An exposed β-strand poses a double chemical problem. A partner that pairs with it must replace the hydrogen bonds its backbone makes to water, while also accommodating the side chains alongside. The site considered here, on the carbon storage regulator from Pirellula sp. SH-Sr6A, consisted mostly of strands, with nonpolar side chains interspersed among charged ones.

Target sequence: MQDFQSPQHGGGVMLSLRRRVGQSIILVADEIRINLRLICRNGDEVLLQVSAVDDSAAGDGEIAAVVKRVRKESFLLKIGKIDVTIWVVNFNDQGVLLSFDAPPEVVIYRREITRSVAAGGSNGSSS

Starting design, an 87-residue minibinder: QNAVIVIRKDPDGGFVYEFSSDDPFFEVNREGVEILRAIERARRRGMSRRERRELRRLIEELMRKYPSKYNYFFDYLLRELEEEEEQ

Here is the predicted structure of the unmutated complex.
């Protein structure tokens, strides 16, 4: 089953997505679009690149930080007044599993999939 | 947790970024991110041979300055410098 089916059926705001080195997750909150890119994996360590841009603008924006985490660690991303906690859950041959603890107004999706396509299935959940 | 990234809009239309972490990588991160931003800017406008050589030199200085356990990040910077295309 595709990953988007799980987030649309989840009861809470926790979302888990697996990414390979070079792949990104997009977070949108408060009209800011965040690109979270997995740039390196070395043993038990990963490097995650965070960049930001106005949601209305093209491109991925300016790089704000690179954060190093190991398995079972998290970091706090504060987007304006909105807090998102991002966990590095585990690693396998398919990539790094990231888990997101975010308010329902934060839109989270894989970079290669548009929000319109991701939202086109079920509309049963409220924000 | 020991890592926090703050992103806020500046009233003048840009962004303010703050990053704090207790991880020793934080100091390496600050210098590496500046180089990574420079690579991105140069790539978008077309990087000259002189610019590429200078950026390579800066990365190599970081590799000499910091312990070898950070080389995987600096190797990443060198790979980004060599690659001209967006992913």
């Amino acid at each position: 089953m595709q990953d988007f089916q799980s987030p649309q059926h989840g009861g809470g705001v926790m979302l888990s997505l697996r990414r390979r080195v070079g792949q990104s997750i997009i977070l949108v909150a408060d009209e800011i679009r965040i690109n979270l890119r997995l740039i390196c994996r070395n043993g038990d360590e990963v490097l995650l690149q965070v960049s930001a841009v106005d949601d209305s603008a093209a491109g991925d924006g300016e790089i704000a930080a690179v954060v190093k985490r190991v398995r079972k660690e998290s970091f706090l991303l504060k987007i304006g007044k909105i807090d998102v906690t991002i966990w590095v859950v585990n690693f396998n041959d398919q990539g790094v599993l990231l888990s997101f603890d975010a308010p329902p107004e934060v839109v989270i999706y894989r970079r290669e999939i548009t929000r319109s396509v991701a939202a086109g299935g079920s509309n049963g959940s409220s924000s | 947790q020991n890592a926090v990234i703050v992103i806020r809009k500046d009233p003048d239309g840009g962004f303010v970024y703050e990053f704090s972490s207790d991880d020793p990588f934080f100091e390496v991160n600050r210098e590496g991110v500046e180089i990574l931003r420079a690579i991105e800017r140069a790539r978008r406008r077309g990087m000259s041979r002189r610019e590429r050589r200078e950026l390579r030199r800066l990365i190599e200085e970081l590799m000499r300055k910091y312990p070898s356990k950070y080389n995987y990040f600096f190797d990443y910077l060198l790979r980004e410098l060599e690659e001209e295309e967006e992913q």

Nothing was measured in a laboratory: the structures were modelled, and each outcome was judged from a computed assessment of the interface.

In the starting model, the binder's first strand paired with the target backbone at Leu76, Lys78 and Gly80. Its second strand laid Phe15, Tyr17 and Phe19 across neighbouring target strands. The first helix followed target residues Glu62 to Lys68, and the third reached target Ile39, Cys40 and Leu47. This design was the current lead at the outset, and each candidate was built from the current lead and compared with it.

The first candidate combined I5V, Y17V, M63R and Y76W, and was predicted to impair binding. Val5 kept the strand pairing but no longer reached target Val50 and Val67, while Val17 lost the tyrosine's contact with target Glu62. Trp76 added a hydrogen bond to the backbone of target Ile39, and position 63 stayed off the interface. Reduced packing may have outweighed the new bond.

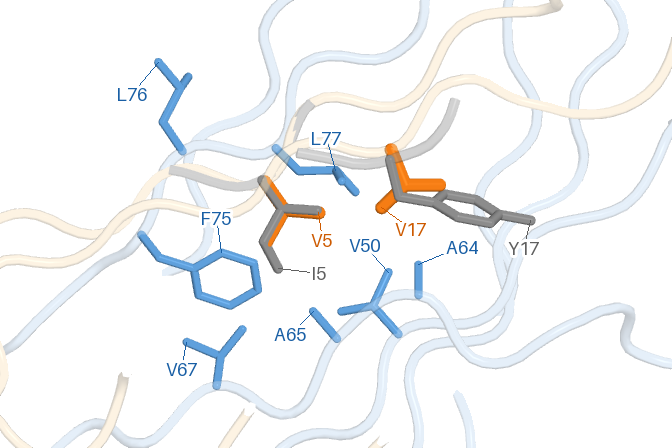
I5V and Y17V near target Val50, Ala64 and Val67, with old side chains in gray, new ones in orange and target residues in blue. These views use one predicted model apiece and draw its polar contacts as dashes; only those that persist from model to model count as bonds in the text.

With A3T, I5V, E40V and E85A, predicted affinity rose. Thr3 added a hydrogen bond to target Arg69 and packed against it and target Phe75; threonine suits such a spot because it favors strands and offers both a hydroxyl and a methyl group. Binder Asp23 also gained a salt bridge to that arginine. Val5 again gave up contacts, and positions 40 and 85 had little or none, so Thr3 was a plausible but unisolated contributor. This became the current lead, carrying all four changes forward.

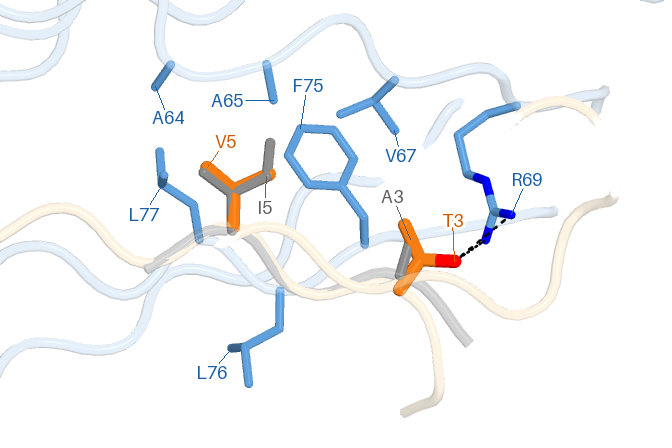
I5V and A3T beside target Val67, Arg69, Phe75 and Leu76.

Q1M, K9L and R37H together were predicted to impair binding. Met1 lost the glutamine's hydrogen bond to target Ser74 and its nearby packing, and uncharged Leu9 could not keep the salt bridge to target Asp54. His37 still touched target Ile63 but lacked the arginine's hydrogen bonds to the backbone there. Each change thus removed a polar link.

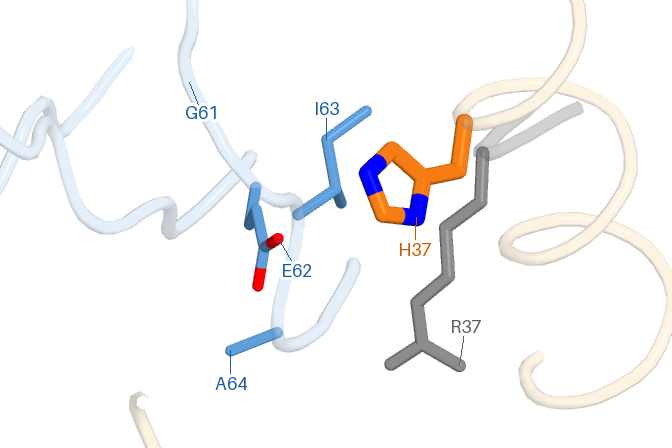
R37H near target Glu62, Ile63 and Ala64.

Predicted affinity fell sharply for V4F, D23A and Y76V. The binder shifted on the target, Ala23 gave up the salt bridges to target Lys68 and Arg69, and Val76 left target Ile39 and Cys40. Phe4, though larger than valine, lost contact with target Lys78. With the whole binder displaced, causes were hard to separate from consequences.

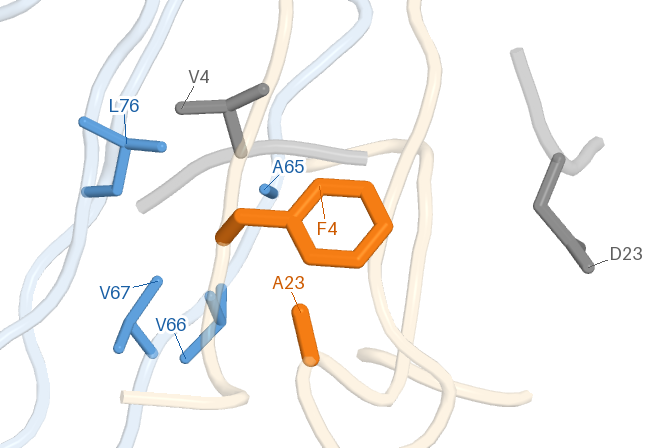
D23A and V4F, with the old binder laid onto the new pose, near target Ala65, Val66, Val67 and Leu76.

The next candidate, I7E, D23Q and F73I, was predicted to impair binding severely, and it yielded no reliable model of the complex. Only the old contacts offered clues. Glu7 would have put a charge among target Ile34, Ala52 and Ala64, Gln23 removed the charge facing target Lys68 and Arg69, and Ile73 removed a ring from target Leu47 and Val66.

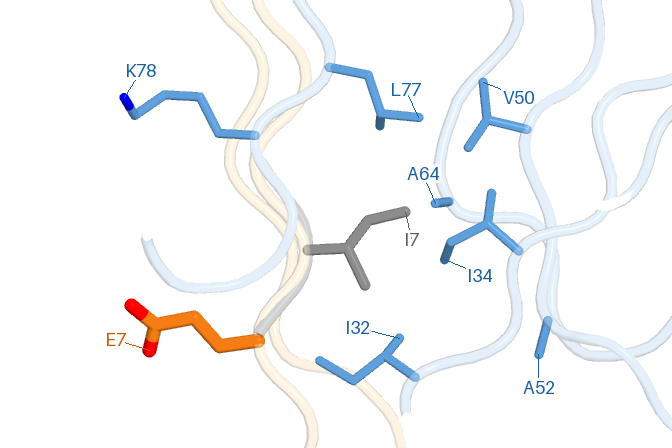
I7E with target Ile34, Ala52 and Ala64.

For D23A, F25T, F73Y and Y76E, predicted affinity dropped steeply, again without a trustworthy placement. The Asp23 salt bridges were no longer possible, and three rings that had covered target Leu47, Val66 and Ile39 were replaced by more polar side chains. Burying polar groups without partners is costly, which may have contributed.

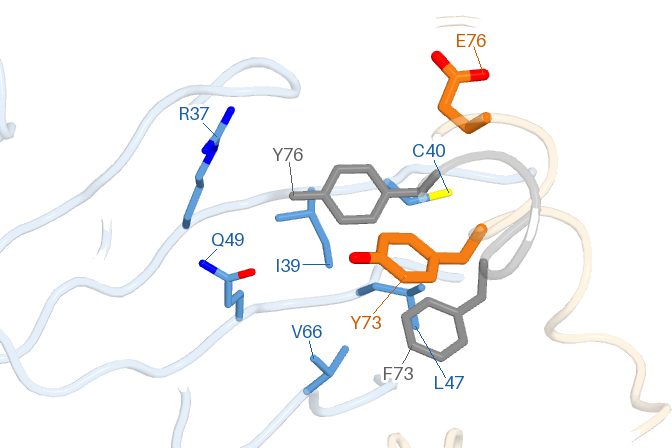
F73Y and Y76E near target Ile39, Cys40, Leu47 and Val66.

A candidate bearing V4S, V5I and V33F was predicted to impair binding. Ile5 recovered target Val50 and Val67, but Ser4 lost target Lys78, and Phe33 exchanged target Val66 for Ile63, Ala64 and Ala65. Binder Arg37 meanwhile lost a hydrogen bond to the backbone of target Ala64. The bulky ring may have disturbed the helix's fit, and serine is also a poorer strand former than valine.

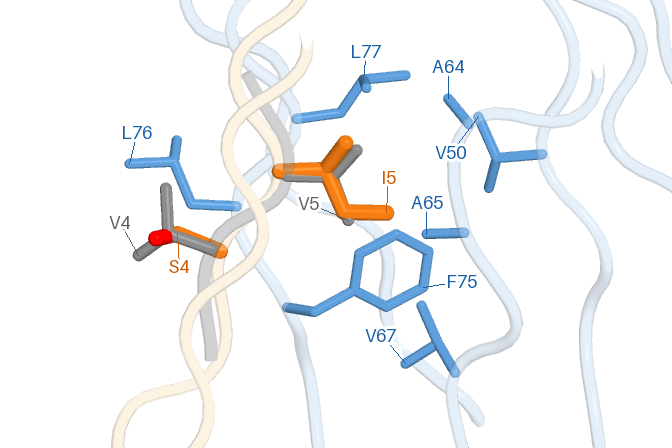
V5I and V4S beside target Val50, Val67 and Leu76.

I7F, F15L, Y17H and R41Q left predicted affinity about the same. Phe7 reached further, adding target Val50, Ser51 and Leu77, whereas Leu15 kept only target Ile32 and His17 only target Ala64. Position 41 made no lasting contact. Gains on the first strand may have offset losses on the second, and the current lead was retained.

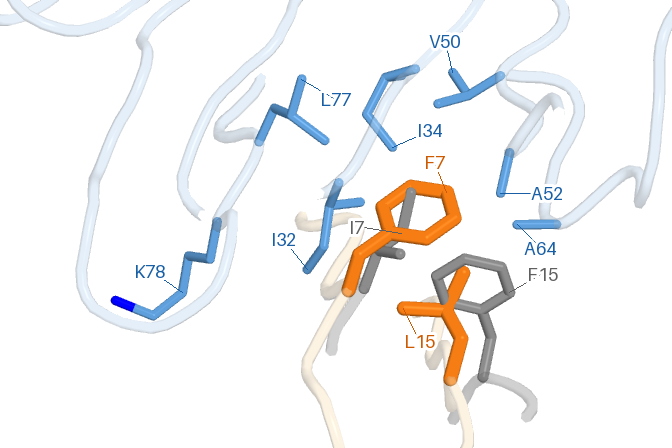
I7F and F15L among target Ile32, Ile34, Val50 and Ala52.

Combining I7W, F15H, R37M and F73I brought a large fall in predicted affinity, with no dependable bound structure. Met37 could not reproduce the arginine's hydrogen bonds, His15 brought polarity to target Ile32 and Ala52, and Trp7 demanded more room. F73I had now appeared in two such candidates, although never alone.

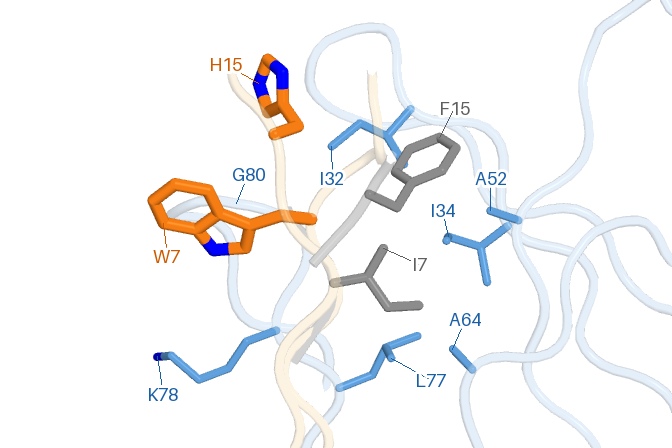
I7W and F15H near target Ile32, Ile34 and Ala52.

Predicted affinity fell with F15T, R37A and Y76F. Thr15 only grazed target Ala52, where phenylalanine had also covered target Ile32, Val53 and Asp54. Ala37 lost the hydrogen bonds to the backbone of target Ile63 and Ala64. Phe76 kept the tyrosine's packing, so the two shortened side chains seemed the likelier causes.

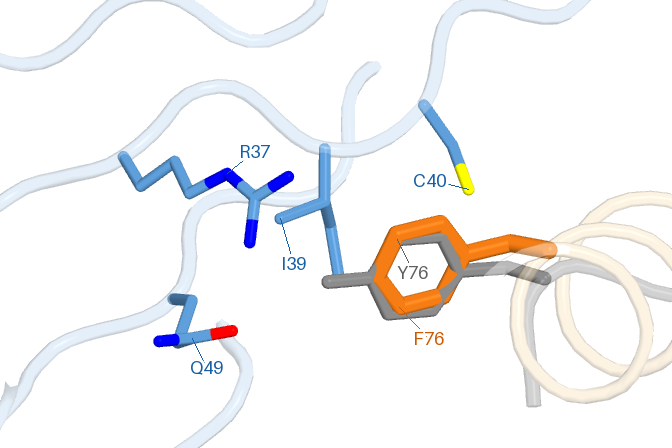
Y76F beside target Ile39 and Cys40.

The changes V5I, I7W and F25I were predicted to impair binding greatly. Ile5 and Trp7 both extended their contacts, each reaching target Val50, and the strand pairing held. Ile25, however, lost target Leu47 and kept only Lys68. That uncovered patch, or crowding by the tryptophan, could explain the result; touching more of the target had not ensured a better prediction.

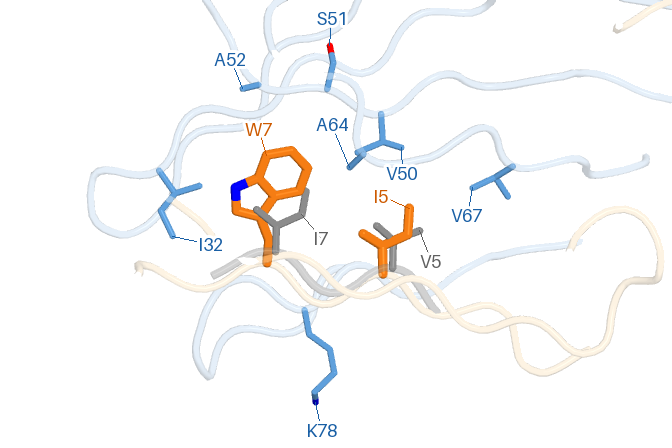
I7W and V5I among target Ile32, Val50, Ala52 and Ala64.

Q1N, V6T, K9R and V40R made little difference to predicted binding. Arg9 kept the salt bridge to target Asp54 and added hydrogen bonds to the backbone of target Asp30 and Glu31, and Arg40 bonded to that of target Gly61. Asn1 found new partners, while Thr6 still lay against target Lys78. Polar bonds at the rim compete with water, which may be why the current lead was not displaced.

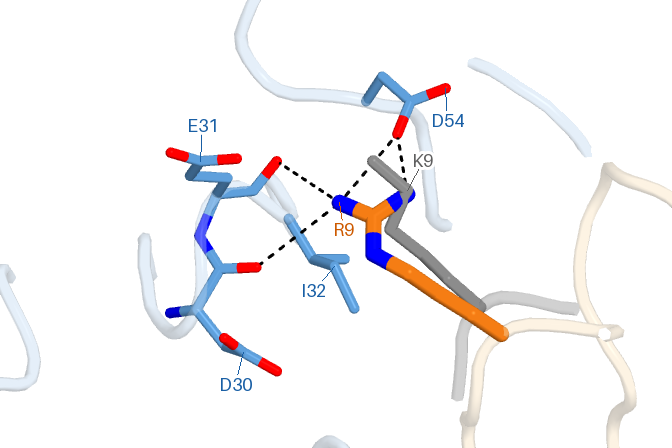
K9R with target Asp30, Glu31, Ile32 and Asp54.

F15W, Y17F and N29A were predicted to improve binding. Trp15 exchanged target Val53 for Glu62, and Phe17, lacking the tyrosine's hydroxyl, added target Ala52 and Ile63. Ala29 gave up a hydrogen bond to the backbone of target Val66 but still packed there. Broad rings can lie close over small alanine side chains, so better nonpolar coverage was a reasonable inference, though no change could be credited alone. All three were kept in the new current lead.

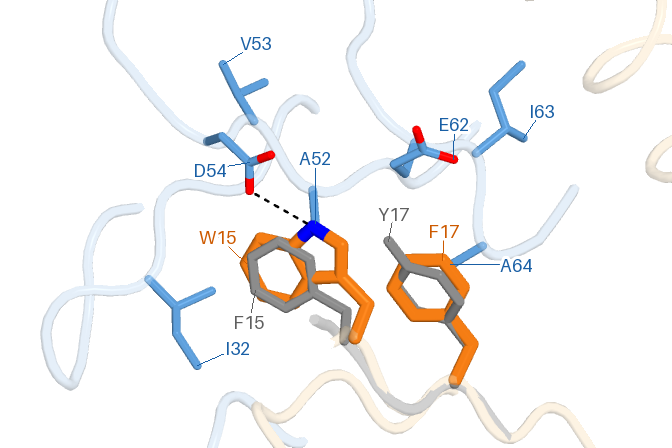
F15W and Y17F over target Ile32, Ala52, Glu62, Ile63 and Ala64.

When W15M, F19L, F25L and Y76M were introduced, predicted affinity fell a long way. Met15 retained only target Ile32, Leu19 only target Ala65, and Leu25 only target Lys68, although Met76 kept the tyrosine's partners. All the replacements were hydrophobic, which suggested that the size and shape of the rings mattered as well as their dislike of water.

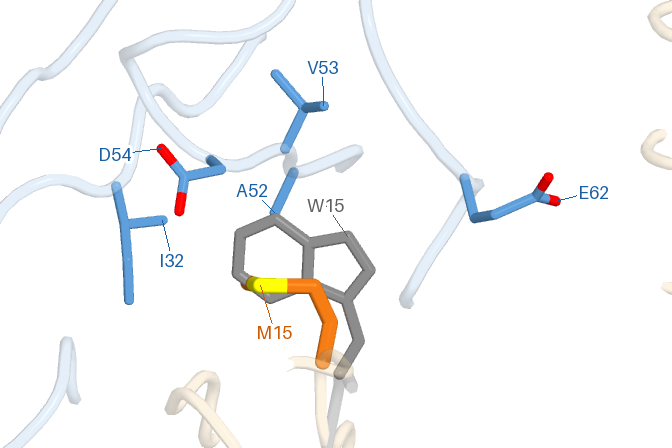
W15M near target Ile32, Ala52, Asp54 and Glu62.

Predicted affinity was essentially unchanged by Q1N, V4T, I7V and W15F. Asn1 hydrogen-bonded to target Arg69, and Thr4, shaped much like valine, preserved the packing on target Leu76 and Lys78. Val7 traded target Ala64 for Ile32 and Ala52, and Phe15 traded target Glu62 for Val53. These conservative changes mostly redistributed contacts, and none was carried forward.

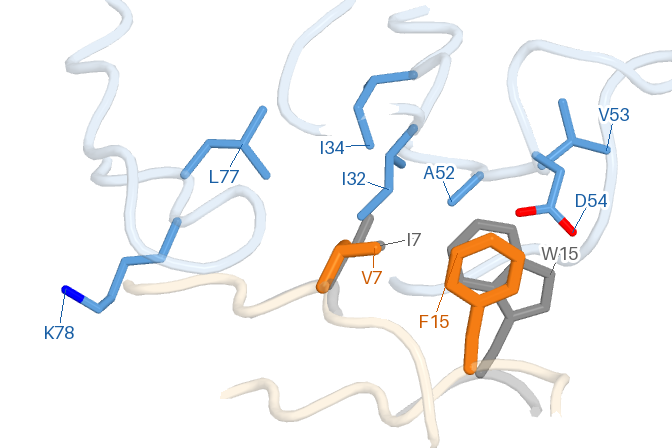
I7V and W15F near target Ile32, Ile34, Ala52 and Val53.

A candidate with V33A, F73L and Y76L was predicted to impair binding heavily. Ala33 no longer reached target Ile63, and Leu73 lost target Val66 and scarcely met Leu47. Leu76 of the binder stayed on target Ile39 and Cys40. Binder Phe25 and Ala29 also lost target Val66, suggesting that packing around this residue depended on several side chains together.

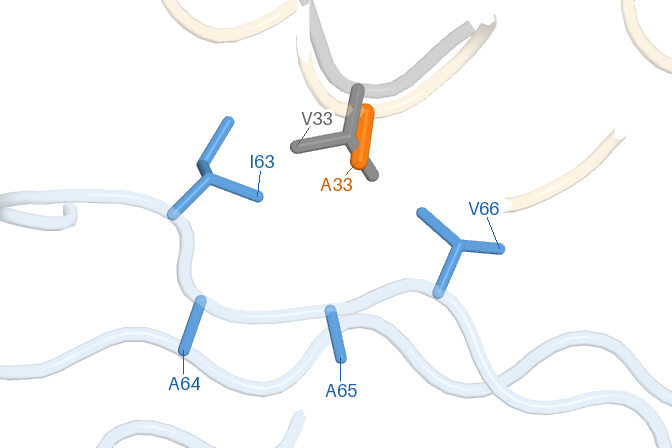
V33A beside target Ile63, Ala65 and Val66.

Q1G, T3V, L36H and Y72F lowered predicted affinity. Val3 and Phe72 kept their packing, but each lacked a hydroxyl, which removed the hydrogen bonds to target Arg69 and Glu45, respectively. The salt bridge from binder Asp23 to target Arg69 went too. New bonds from Gly1 to target Arg69 and from His36 to target Gln49 apparently did not compensate.

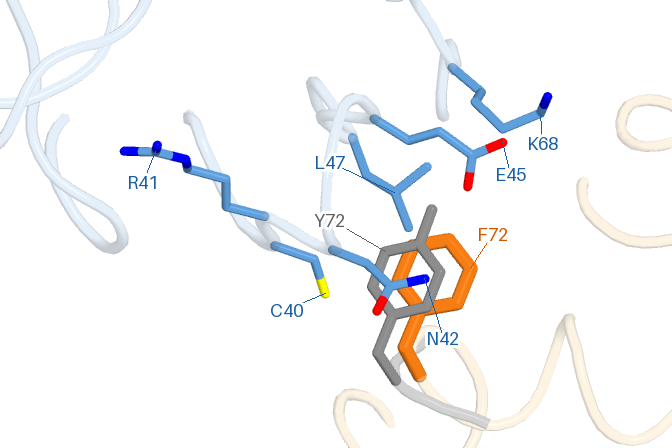
Y72F near target Cys40, Asn42, Glu45 and Leu47.

With R8K, F25N, L36W and R44Q came a steep decline in predicted affinity. Trp36 spread from target Ile63 onto Ile39, Gln49 and Val66, but polar Asn25 lost target Leu47 and Val66. Positions 8 and 44 had been marginal to the interface. The loss at position 25 fitted the earlier candidates, though crowding by Trp36 could not be excluded.

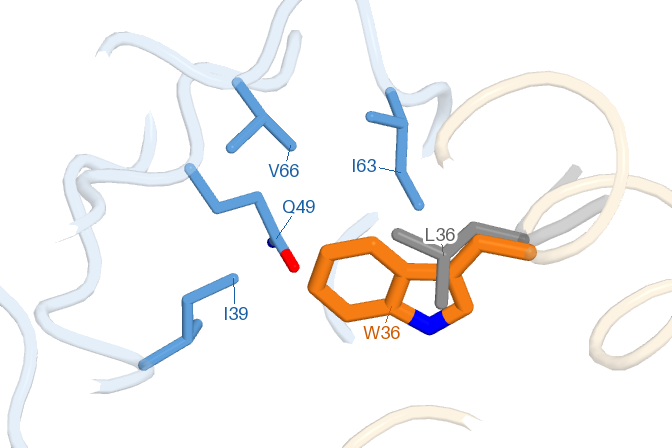
L36W among target Ile39, Gln49, Ile63 and Val66.

V6M, F17R, F25H and K69Q were predicted to impair binding markedly. Arg17 kept only target Ala64, withdrawing from Ala52, Glu62 and Ile63. His25 hydrogen-bonded to target Lys68 but left Leu47 and Val66, so a polar ring seemed a poor substitute for phenylalanine. Met6 and Gln69 contacted the target much as their predecessors had.

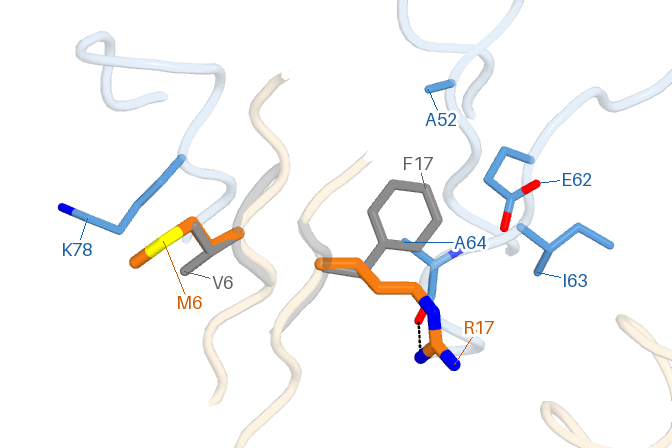
F17R and V6M near target Ala52, Glu62, Ala64 and Lys78.

The best design overall carried A3T, I5V, F15W, Y17F, N29A, E40V and E85A. It was predicted to bind better than the starting design, and its interface was modelled with confidence.

Final design: QNTVVVIRKDPDGGWVFEFSSDDPFFEVAREGVEILRAIVRARRRGMSRRERRELRRLIEELMRKYPSKYNYFFDYLLRELEEEAEQ

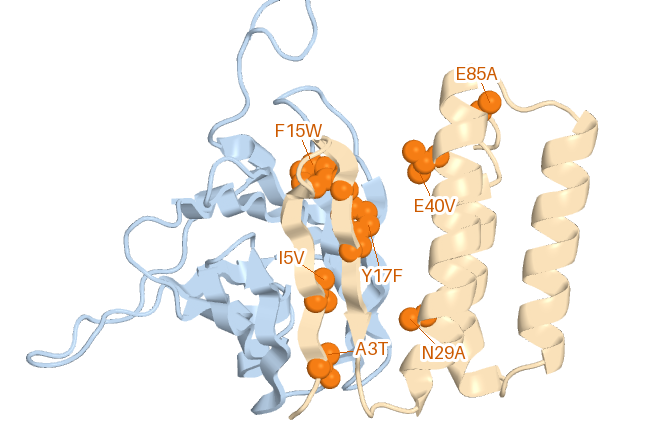
The whole final complex, with the target pale blue, the binder pale orange and side chains that differ from the start as orange spheres.

Because changes always came in groups, the lessons for individual positions remained inferences. The predictions favored a binder strand paired with the target backbone at Leu76, Lys78 and Gly80, with threonine at position 3 facing target Arg69 and β-branched side chains at positions 4 to 6. At position 7, isoleucine, valine and phenylalanine all appeared tolerable, whereas glutamate and tryptophan occurred only in candidates with far lower predicted affinity.

They also favored aromatic coverage of the target's nonpolar surface: tryptophan or phenylalanine at 15 over target Ile32 and Ala52, and phenylalanine at 17 and 19 along target Ile63 to Val67. The most consistent preference was for binder Phe25 and Phe73 over target Leu47 and Val66, since every replacement of either accompanied a large predicted loss. Binder Val33 and Leu36 against target Ile63, and Tyr76 against target Ile39 and Cys40, completed this packing.

Among polar groups, the predictions favored keeping binder Asp23 opposite target Lys68 and Arg69, binder Arg37 at the backbone of target Ile63, and the hydroxyl of binder Tyr72 at target Glu45. They argued against shrinking the central rings, putting charges on the nonpolar patches, or counting on extra bulk and peripheral hydrogen bonds to make up for lost packing.